# Reading a minibinder interface, one side chain at a time

The target is a HEAT repeat domain-containing protein from Methanomicrobiales.

Target sequence: MPAEPGSDQYPGPDTDPNDADARLYHFITMLDREDPSHRWKAAEALARIRDERSVEPLIHVLTDEDWRVRQKAAWALGQIGDPRALVPLRRALMHEREGVKEIILEALDEIKRAL

Starting binder sequence: SEGEERERLERLNRERWEEVRKDPRWRRAVEQYLEWLQSKGYRITWSGESIEVKELEGLRLVVAILELLR

Folding the sequences together gives this model.
């Protein structure tokens, strides 16, 4: 089924409801794009999907060169709520700028509440 | 030294696991994390009384999650 013309923003051009895995992996792949705005928007999309398969890719981008990518990755991990992110988030906290630290602290709290 | 660090981490591991395992939600979260570490190649075994970790870095990771869940 073809995607609607107006639905190809950051989720990609394909909105096929029968291929949720393709949509998931589209955004996981987008985490590696050269443009940081694509990377942090991918992290944002993955937060809305809330699939556990996003967790390890999002952990990886906690060390992204762009602080907005790191911030969105931390936020997304908080939304997903998987305990695999707890130690990586705590370790990332030690090296972050203040605005990203606040998001990491909230993500840690959200993950612990979701247990 | 690494020997002193290992002894400290083993003590913390035992103490924290005893506390954490009393809460079923936290016990389950730790066990899920341990399984994930095993999938990454760490040699970890556990029971209701202890978590045994061969590698020093694995022990550091185990203690880290136990400290976050207290």
């Amino acid at each position: 089924m073809p995607a609607e013309p107006g639905s190809d923003q950051y989720p990609g051009p394909d909105t096929d409801p029968n291929d949720a895995d393709a949509r998931l992996y589209h955004f996981i792949t987008m985490l590696d794009r050269e443009d940081p705005s694509h990377r942090w928007k991918a992290a944002e999309a993955l937060a809305r999907i809330r699939d556990e398969r996003s967790v390890e890719p999002l952990i990886h981008v906690l060390t992204d060169e762009d602080w907005r990518v790191r911030q969105k990755a931390a936020w997304a991990l908080g939304q997903i709520g998987d305990p695999r992110a707890l130690v990586p988030l705590r370790r990332a906290l030690m090296h972050e700028r203040e605005g990203v630290k606040e998001i990491i602290l909230e993500a840690l709290d959200e993950i612990k509440r979701a247990l | 030294s690494e020997g002193e660090e290992r002894e400290r981490l083993e003590r913390l591991n035992r103490e924290r696991w005893e506390e954490v395992r009393k809460d079923p939600r936290w016990r389950r979260a730790v066990e899920q994390y341990l399984e994930w570490l095993q999938s990454k190649g760490y040699r970890i075994t556990w029971s209701g009384e202890s978590i045994e970790v061969k590698e020093l870095e694995g022990l550091r990771l185990v203690v880290a999650i136990l400290e976050l869940l207290r």

All structures and binding effects here are model predictions, and experiments might show something different.

## Step 1: Leu69Trp

Leu69, in the binder's third helix, only grazes the target's Leu86, Lys112 and Leu115. With tryptophan in its place, computed binding goes down, and the starting design remains the incumbent, the best design so far.

Trp69 finds no steady contact with the target, although the binder's Trp26 now rests against target Leu86. The large indole ring probably fits poorly here, so its extra hydrophobic surface goes unused.

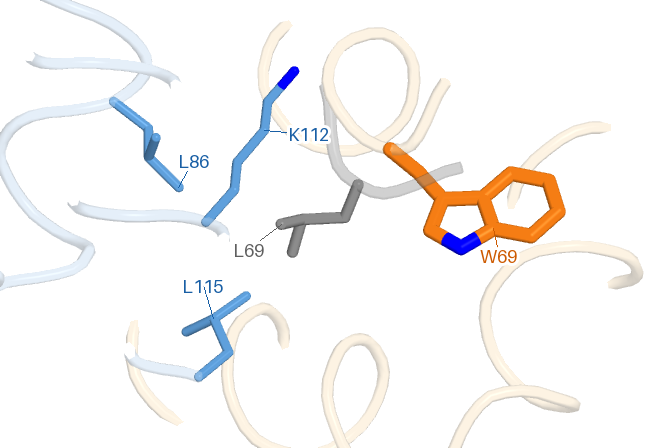
Leu69Trp, with the old side chain in gray, the new one in orange, and the target's Leu86, Lys112 and Leu115 in blue. In every panel, a dashed line is a polar contact in that particular model; the discussion ignores those that don't recur across predictions.

## Step 2: Tyr33Glu

In the binder's second helix, Tyr33 lies against the target's Arg84 and Val87. Changing it to glutamate sends computed binding far down, and the incumbent stays.

The variant cannot be placed on the target with confidence, so its contacts are unknown. An acid beside an arginine looks attractive on paper, but the likely lesson is that this position needs the broad face of an aromatic ring.

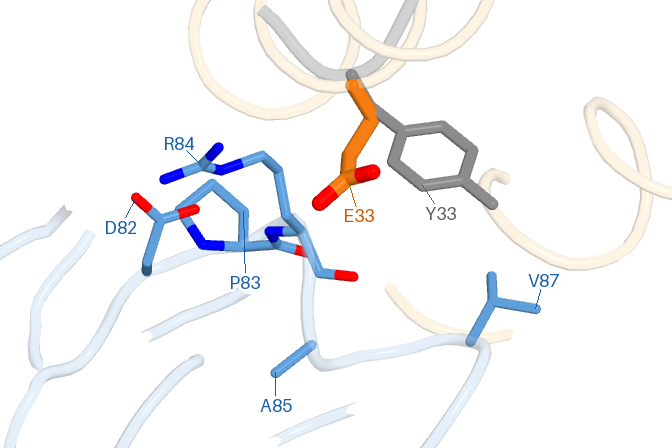
Tyr33Glu laid onto the earlier design's pose, with target Asp82, Pro83, Arg84, Ala85 and Val87.

## Step 3: Leu61Phe

The binder's Leu61, in the third helix, makes light contact with target Val87 and Arg91. Phenylalanine keeps the position hydrophobic while adding bulk. Computed binding goes down sharply, and leucine is retained.

No reliable bound arrangement emerges. One possibility is that a rigid ring cannot fit the space leucine occupies, either at the interface or within the binder's own fold.

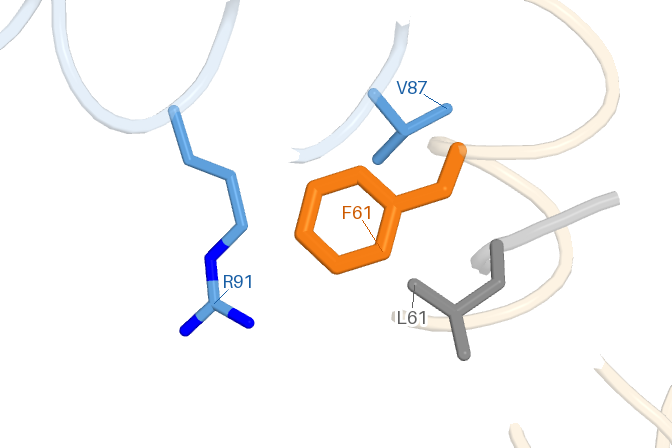
Leu61Phe beside the target's Val87 and Arg91.

## Step 4: Leu69Phe

This change puts phenylalanine in place of the binder's Leu69, which brushes target Leu86, Lys112 and Leu115. Computed binding goes down by a wide margin, leaving the incumbent as it was.

The prediction does not settle on a convincing complex. Phenylalanine is smaller than tryptophan yet fares worse, so size alone is no explanation. The position may prefer leucine's branched shape to a flat ring.

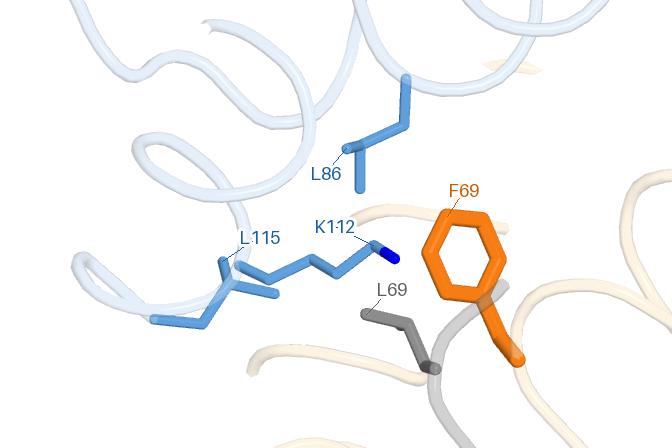
Leu69Phe with target Leu86, Lys112 and Leu115.

## Step 5: Ile65Phe

Ile65, in the binder's third helix, sits against target Val87. When it becomes phenylalanine, computed binding goes up substantially, and the variant becomes the incumbent.

Phe65 keeps the contact with Val87 and also reaches the target's Pro83 and Leu86. Together these form a nonpolar patch, which the ring probably covers more fully than the shorter isoleucine can. Elsewhere, binder Ala29 loses its contact with target Pro83, and binder Tyr33 loses its contact with target Val87. Better coverage of the patch appears to outweigh those losses.

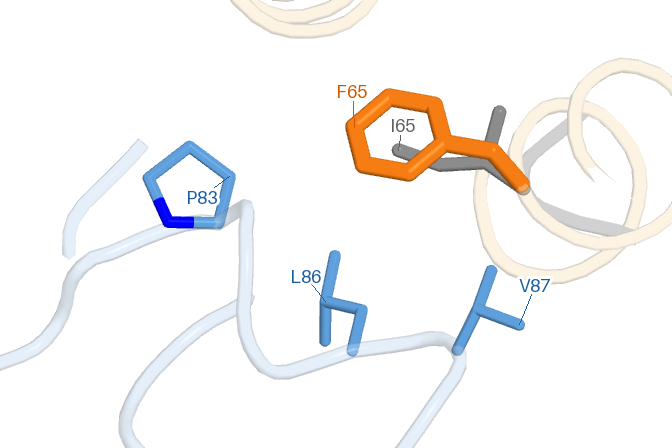
Ile65Phe with the target's Pro83, Leu86 and Val87.

## Step 6: Trp26Lys

In the new incumbent, Trp26 of the binder's second helix leans on target Leu115. The change replaces its large ring with a flexible, positively charged lysine. Computed binding goes up, so Lys26 is carried forward with Phe65.

Lys26 only skims Leu115, and the contacts do not explain the gain. Lysine may simply suit a partly exposed helical position better than tryptophan does.

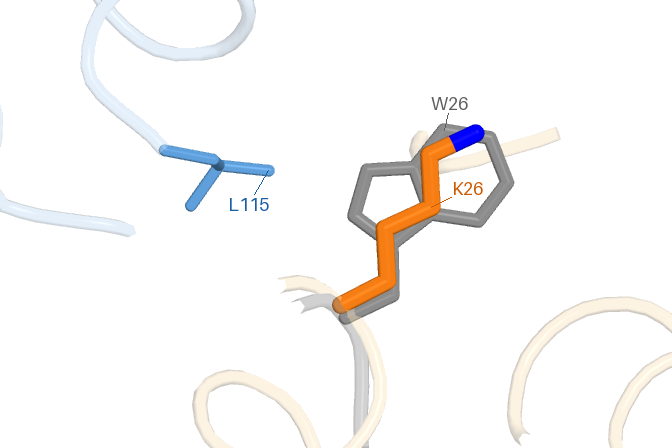
Trp26Lys near target Leu115.

## Step 7: Glu35Arg

Glu35 lies in the binder's second helix and has no lasting contact with the target. Reversing its charge with arginine leaves computed binding about the same, and the change is not adopted.

Arg35 makes no steady contact either. The position is probably too far from the target for its charge to matter much.

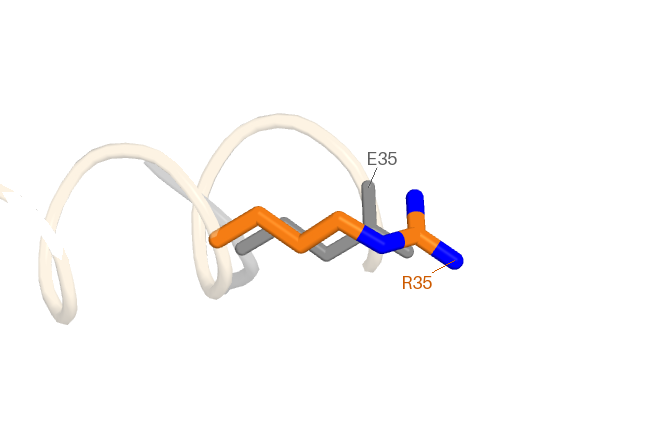
Glu35Arg, with no target residue close enough to be drawn.

## Step 8: Tyr33Trp

The binder's Tyr33 now rests on target Arg84. Enlarging it to tryptophan brings computed binding down, and the incumbent keeps its tyrosine.

Trp33 touches more of the target, reaching Val87 and Pro88 as well as Arg84, so the contacts alone do not account for the loss. The larger ring may carry a cost in strain or positioning. It does less harm than glutamate, consistent with a preference for an aromatic residue of about tyrosine's size.

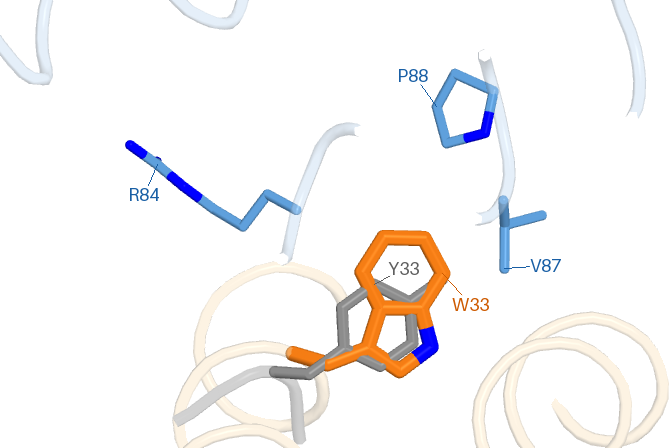
Tyr33Trp with target Arg84, Val87 and Pro88.

## Step 9: Ala64Arg

Ala64, in the binder's third helix, sets its methyl group against target Val87. With arginine here, computed binding goes down steeply, and alanine stays.

Arg64 still touches Val87, but it brings a positive charge close to the target's Arg91. The salt bridge between binder Glu57 and that same Arg91 also disappears. Repulsion and the lost charge pair are the likely causes, showing how one change can disturb another residue's interaction.

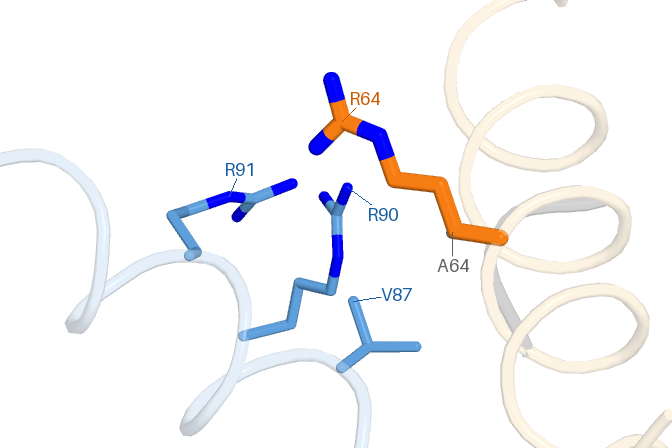
Ala64Arg with the target's Val87, Arg90 and Arg91.

## Step 10: Trp36Tyr

Trp36, in the binder's second helix, hydrogen-bonds to target Glu56 and lies against both Glu56 and Arg84. Computed binding is essentially unchanged with tyrosine, and the incumbent retains Trp36.

Tyr36 has the same hydrogen-bond partner and the same packing partners. Both side chains combine an aromatic surface with a hydrogen-bond donor, the indole NH or the phenolic hydroxyl, which probably lets one stand in for the other.

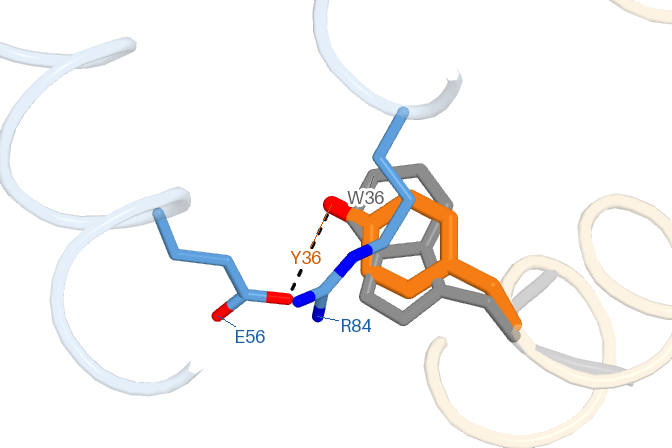
Trp36Tyr beside target Glu56 and Arg84.

## Step 11: Glu67Arg

The binder's Glu67, in the third helix, has only a glancing contact with target Arg90. Swapping it for arginine drives computed binding far down, so the change is dropped.

Arg67 holds no steady contact with the target, while binder Ala29 regains its contact with target Pro83. A plausible cause is electrostatic, since an acid has become a base near the target's Arg90 and Arg91. Charges act over a distance and can matter without direct packing.

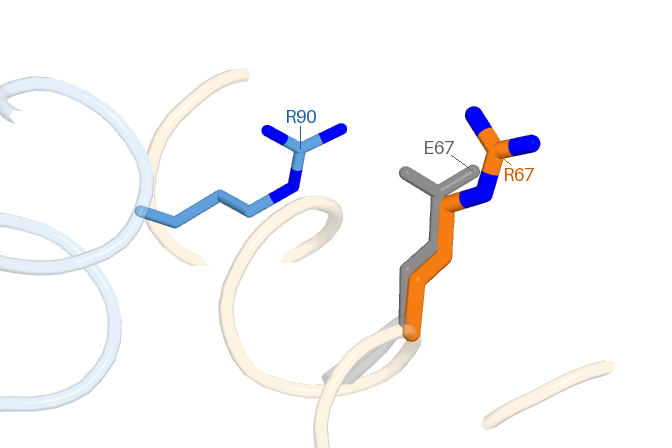
Glu67Arg near the target's Arg90.

## Step 12: Arg25Trp

Arg25, in the binder's second helix, lies along target Leu115. Tryptophan offers that leucine a more hydrophobic neighbor. Computed binding goes down markedly, and the incumbent stands.

Trp25 hardly reaches Leu115, and binder Tyr33 loses its contact with target Arg84. Arginine has a flexible hydrocarbon stem beneath its charged tip, which may follow the leucine's surface in a way a rigid ring cannot.

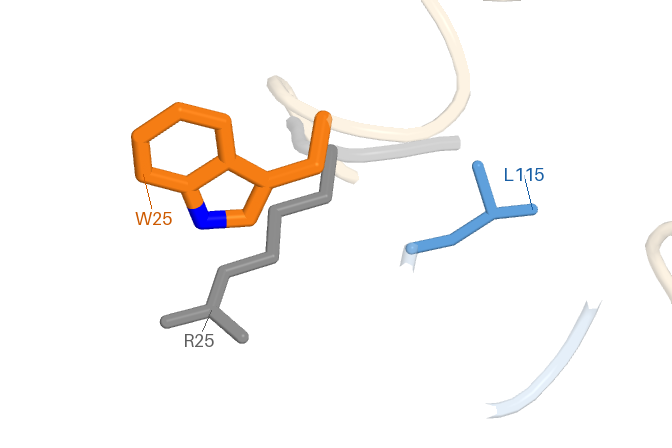
Arg25Trp with target Leu115.

## Step 13: Arg25Tyr

The same binder residue, Arg25, resting on target Leu115, now becomes tyrosine, a smaller aromatic with a polar tip. Again computed binding goes far down, and arginine is kept.

Tyr25 makes only faint contact with Leu115. Two different rings weaken the same contact, which suggests that arginine's reach and flexibility matter. Its charge may also contribute, and these variants cannot separate the two effects.

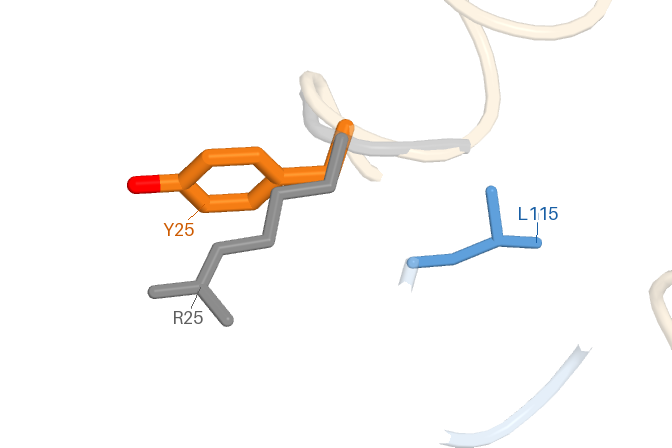
Arg25Tyr with target Leu115.

## Step 14: Phe65Arg

The binder's Phe65 covers the target's Pro83, Leu86 and Val87. On changing it to arginine, computed binding goes down heavily, and Phe65 remains.

The variant has no trustworthy placement on the target. A charged group over this nonpolar patch would have to shed water with little in return. Alongside the comparison with isoleucine, this points to a need for a large hydrophobic side chain.

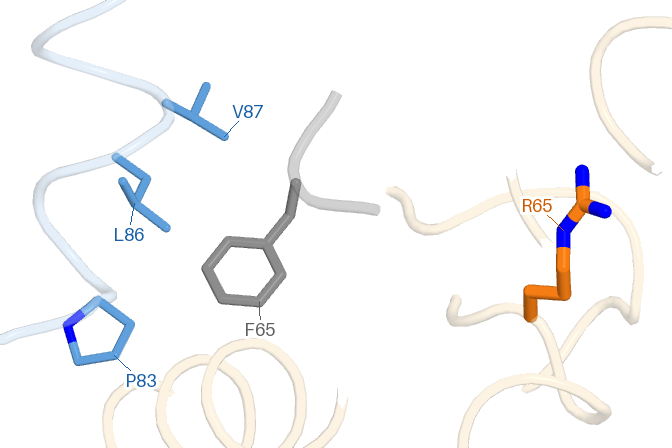
Phe65Arg laid onto the earlier design's pose, with target Pro83, Leu86 and Val87.

## Step 15: Leu68Ile

Leu68, in the binder's third helix, nestles against target Leu86, Val87 and Arg90. Isoleucine has the same atoms but branches closer to the backbone. Computed binding goes up, and Ile68 joins Lys26 and Phe65 in the incumbent.

Ile68 keeps those packing partners and adds a backbone hydrogen bond to target Lys112. Leu68 makes such a bond in the starting design but lacks it just before this step. The different branching may seat the end of the helix so that the bond can form again.

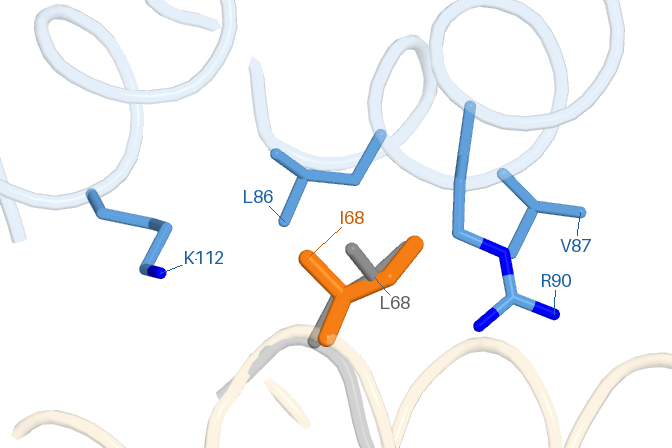
Leu68Ile with the target's Leu86, Val87, Arg90 and Lys112.

## Step 16: Glu67Asp

In this incumbent, the binder's Glu67 has no steady target contact. Aspartate shortens the side chain and keeps its charge. Computed binding holds about level, so Glu67 stays.

Asp67 forms a salt bridge with target Arg90, yet brings no clear benefit, perhaps because an exposed charge pair competes with water. Taken with Glu67Arg, the result suggests that the sign of the charge matters more here than a particular bridge.

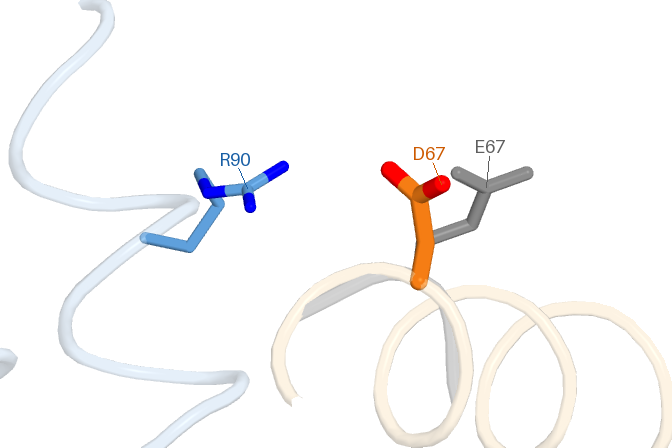
Glu67Asp beside target Arg90.

## Step 17: Leu69His

The binder's Leu69 now sits against target Leu86. Histidine at this position takes computed binding far down, and the incumbent is unchanged.

The modelled complex is too uncertain for its contacts to be read. Histidine's polarity may be a liability, but tryptophan and phenylalanine also lose ground, albeit in the starting design. The common thread seems to be a preference for an aliphatic side chain over a ring.

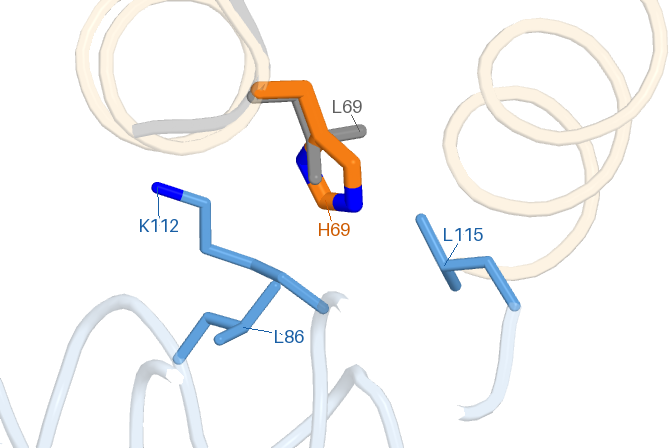
Leu69His laid onto the earlier design's pose, with target Leu86, Lys112 and Leu115.

## Step 18: Tyr33Arg

Arginine replaces the binder's Tyr33, whose partner is target Arg84. Computed binding goes down a long way, and tyrosine is retained.

No dependable bound structure results. Repulsion from Arg84 is possible, but glutamate is also very costly here, so the sign of the charge cannot be the whole story. Both changes remove the neutral aromatic ring, which is the more likely shared cause.

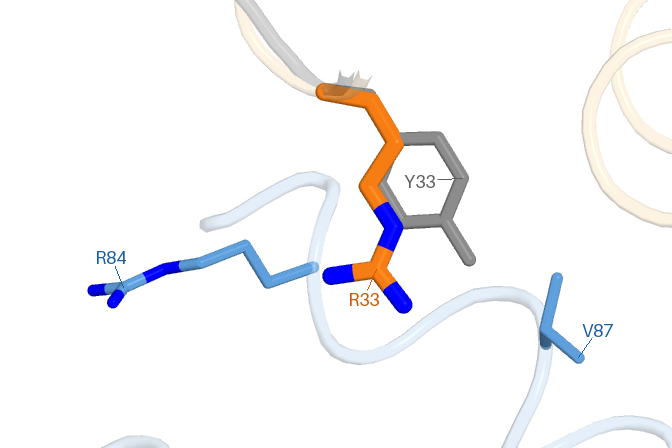
Tyr33Arg laid onto the earlier design's pose, with target Arg84 and Val87.

## Step 19: Leu61Lys

The binder's Leu61, lightly touching target Val87 and Arg91, becomes lysine. Computed binding goes down greatly, and the change is set aside.

Lys61 places its positive charge near Arg91, and binder Tyr33 loses its contact with target Arg84. Repulsion probably contributes. Because neutral phenylalanine also does badly, leucine's size and shape appear to matter too, despite its slight contact with the target.

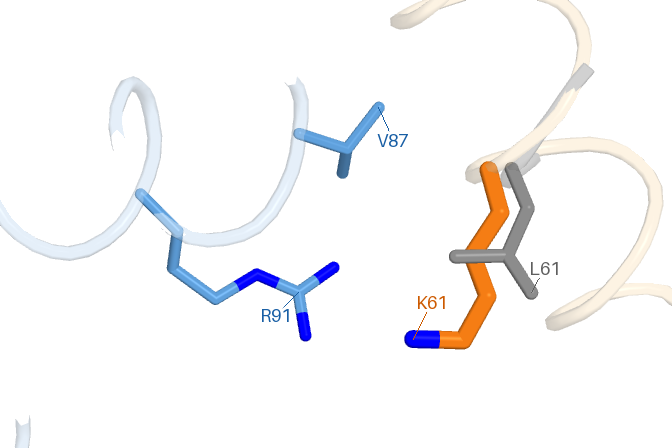
Leu61Lys with the target's Val87 and Arg91.

## The final design and what the target wants

The best design overall carries Trp26Lys, Ile65Phe and Leu68Ile. Its computed binding is far above that of the starting design, and its interface is predicted with confidence.

Final binder sequence: SEGEERERLERLNRERWEEVRKDPRKRRAVEQYLEWLQSKGYRITWSGESIEVKELEGLRLVVAFLEILR

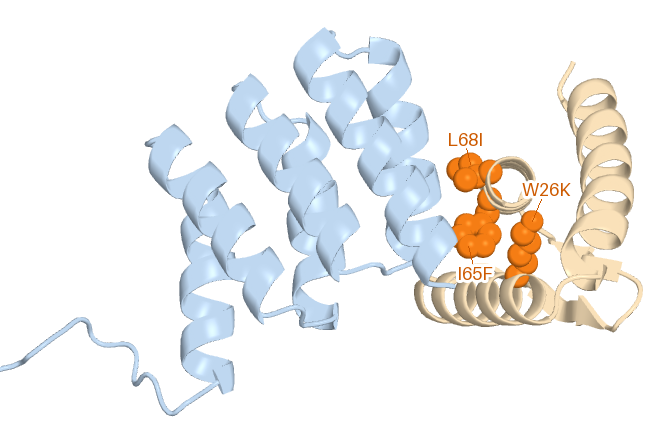
The whole final complex, with the target in pale blue, the binder in pale orange, and the side chains that differ from the start as orange spheres.

The predictions favor a closely fitted hydrophobic face over the target's Pro83, Leu86 and Val87. The binder's third helix supplies it with an aromatic ring at Phe65, a branched side chain at Ile68, a small one at Ala64 and an aliphatic one at Leu69, with Leu61 at the margin. Extra bulk pays only where it appears to fit: phenylalanine is strongly favored at binder position 65 and strongly disfavored at 61 and 69.

Around that patch, the modelled interface relies on the binder's second helix. Tyrosine is preferred at position 33, against target Arg84, while position 36 accepts either tryptophan or tyrosine as an aromatic hydrogen-bond donor to target Glu56. Binder Arg25 and Ala29 meet target Leu115, and the predictions favor arginine over the rings tried at binder position 25 and lysine over tryptophan at 26. Salt bridges from binder Lys40 to target Glu56 and from binder Glu57 to target Arg91 complete the interface, though neither binder residue is varied here.

Finally, the predictions favor keeping positive charge away from the target's nonpolar patch and its flanking Arg84, Arg90 and Arg91. Either acid serves at binder position 67, but glutamate is a poor substitute for the ring at 33, and the basic residues tried at 33, 61, 64, 65 and 67 all send computed binding far down.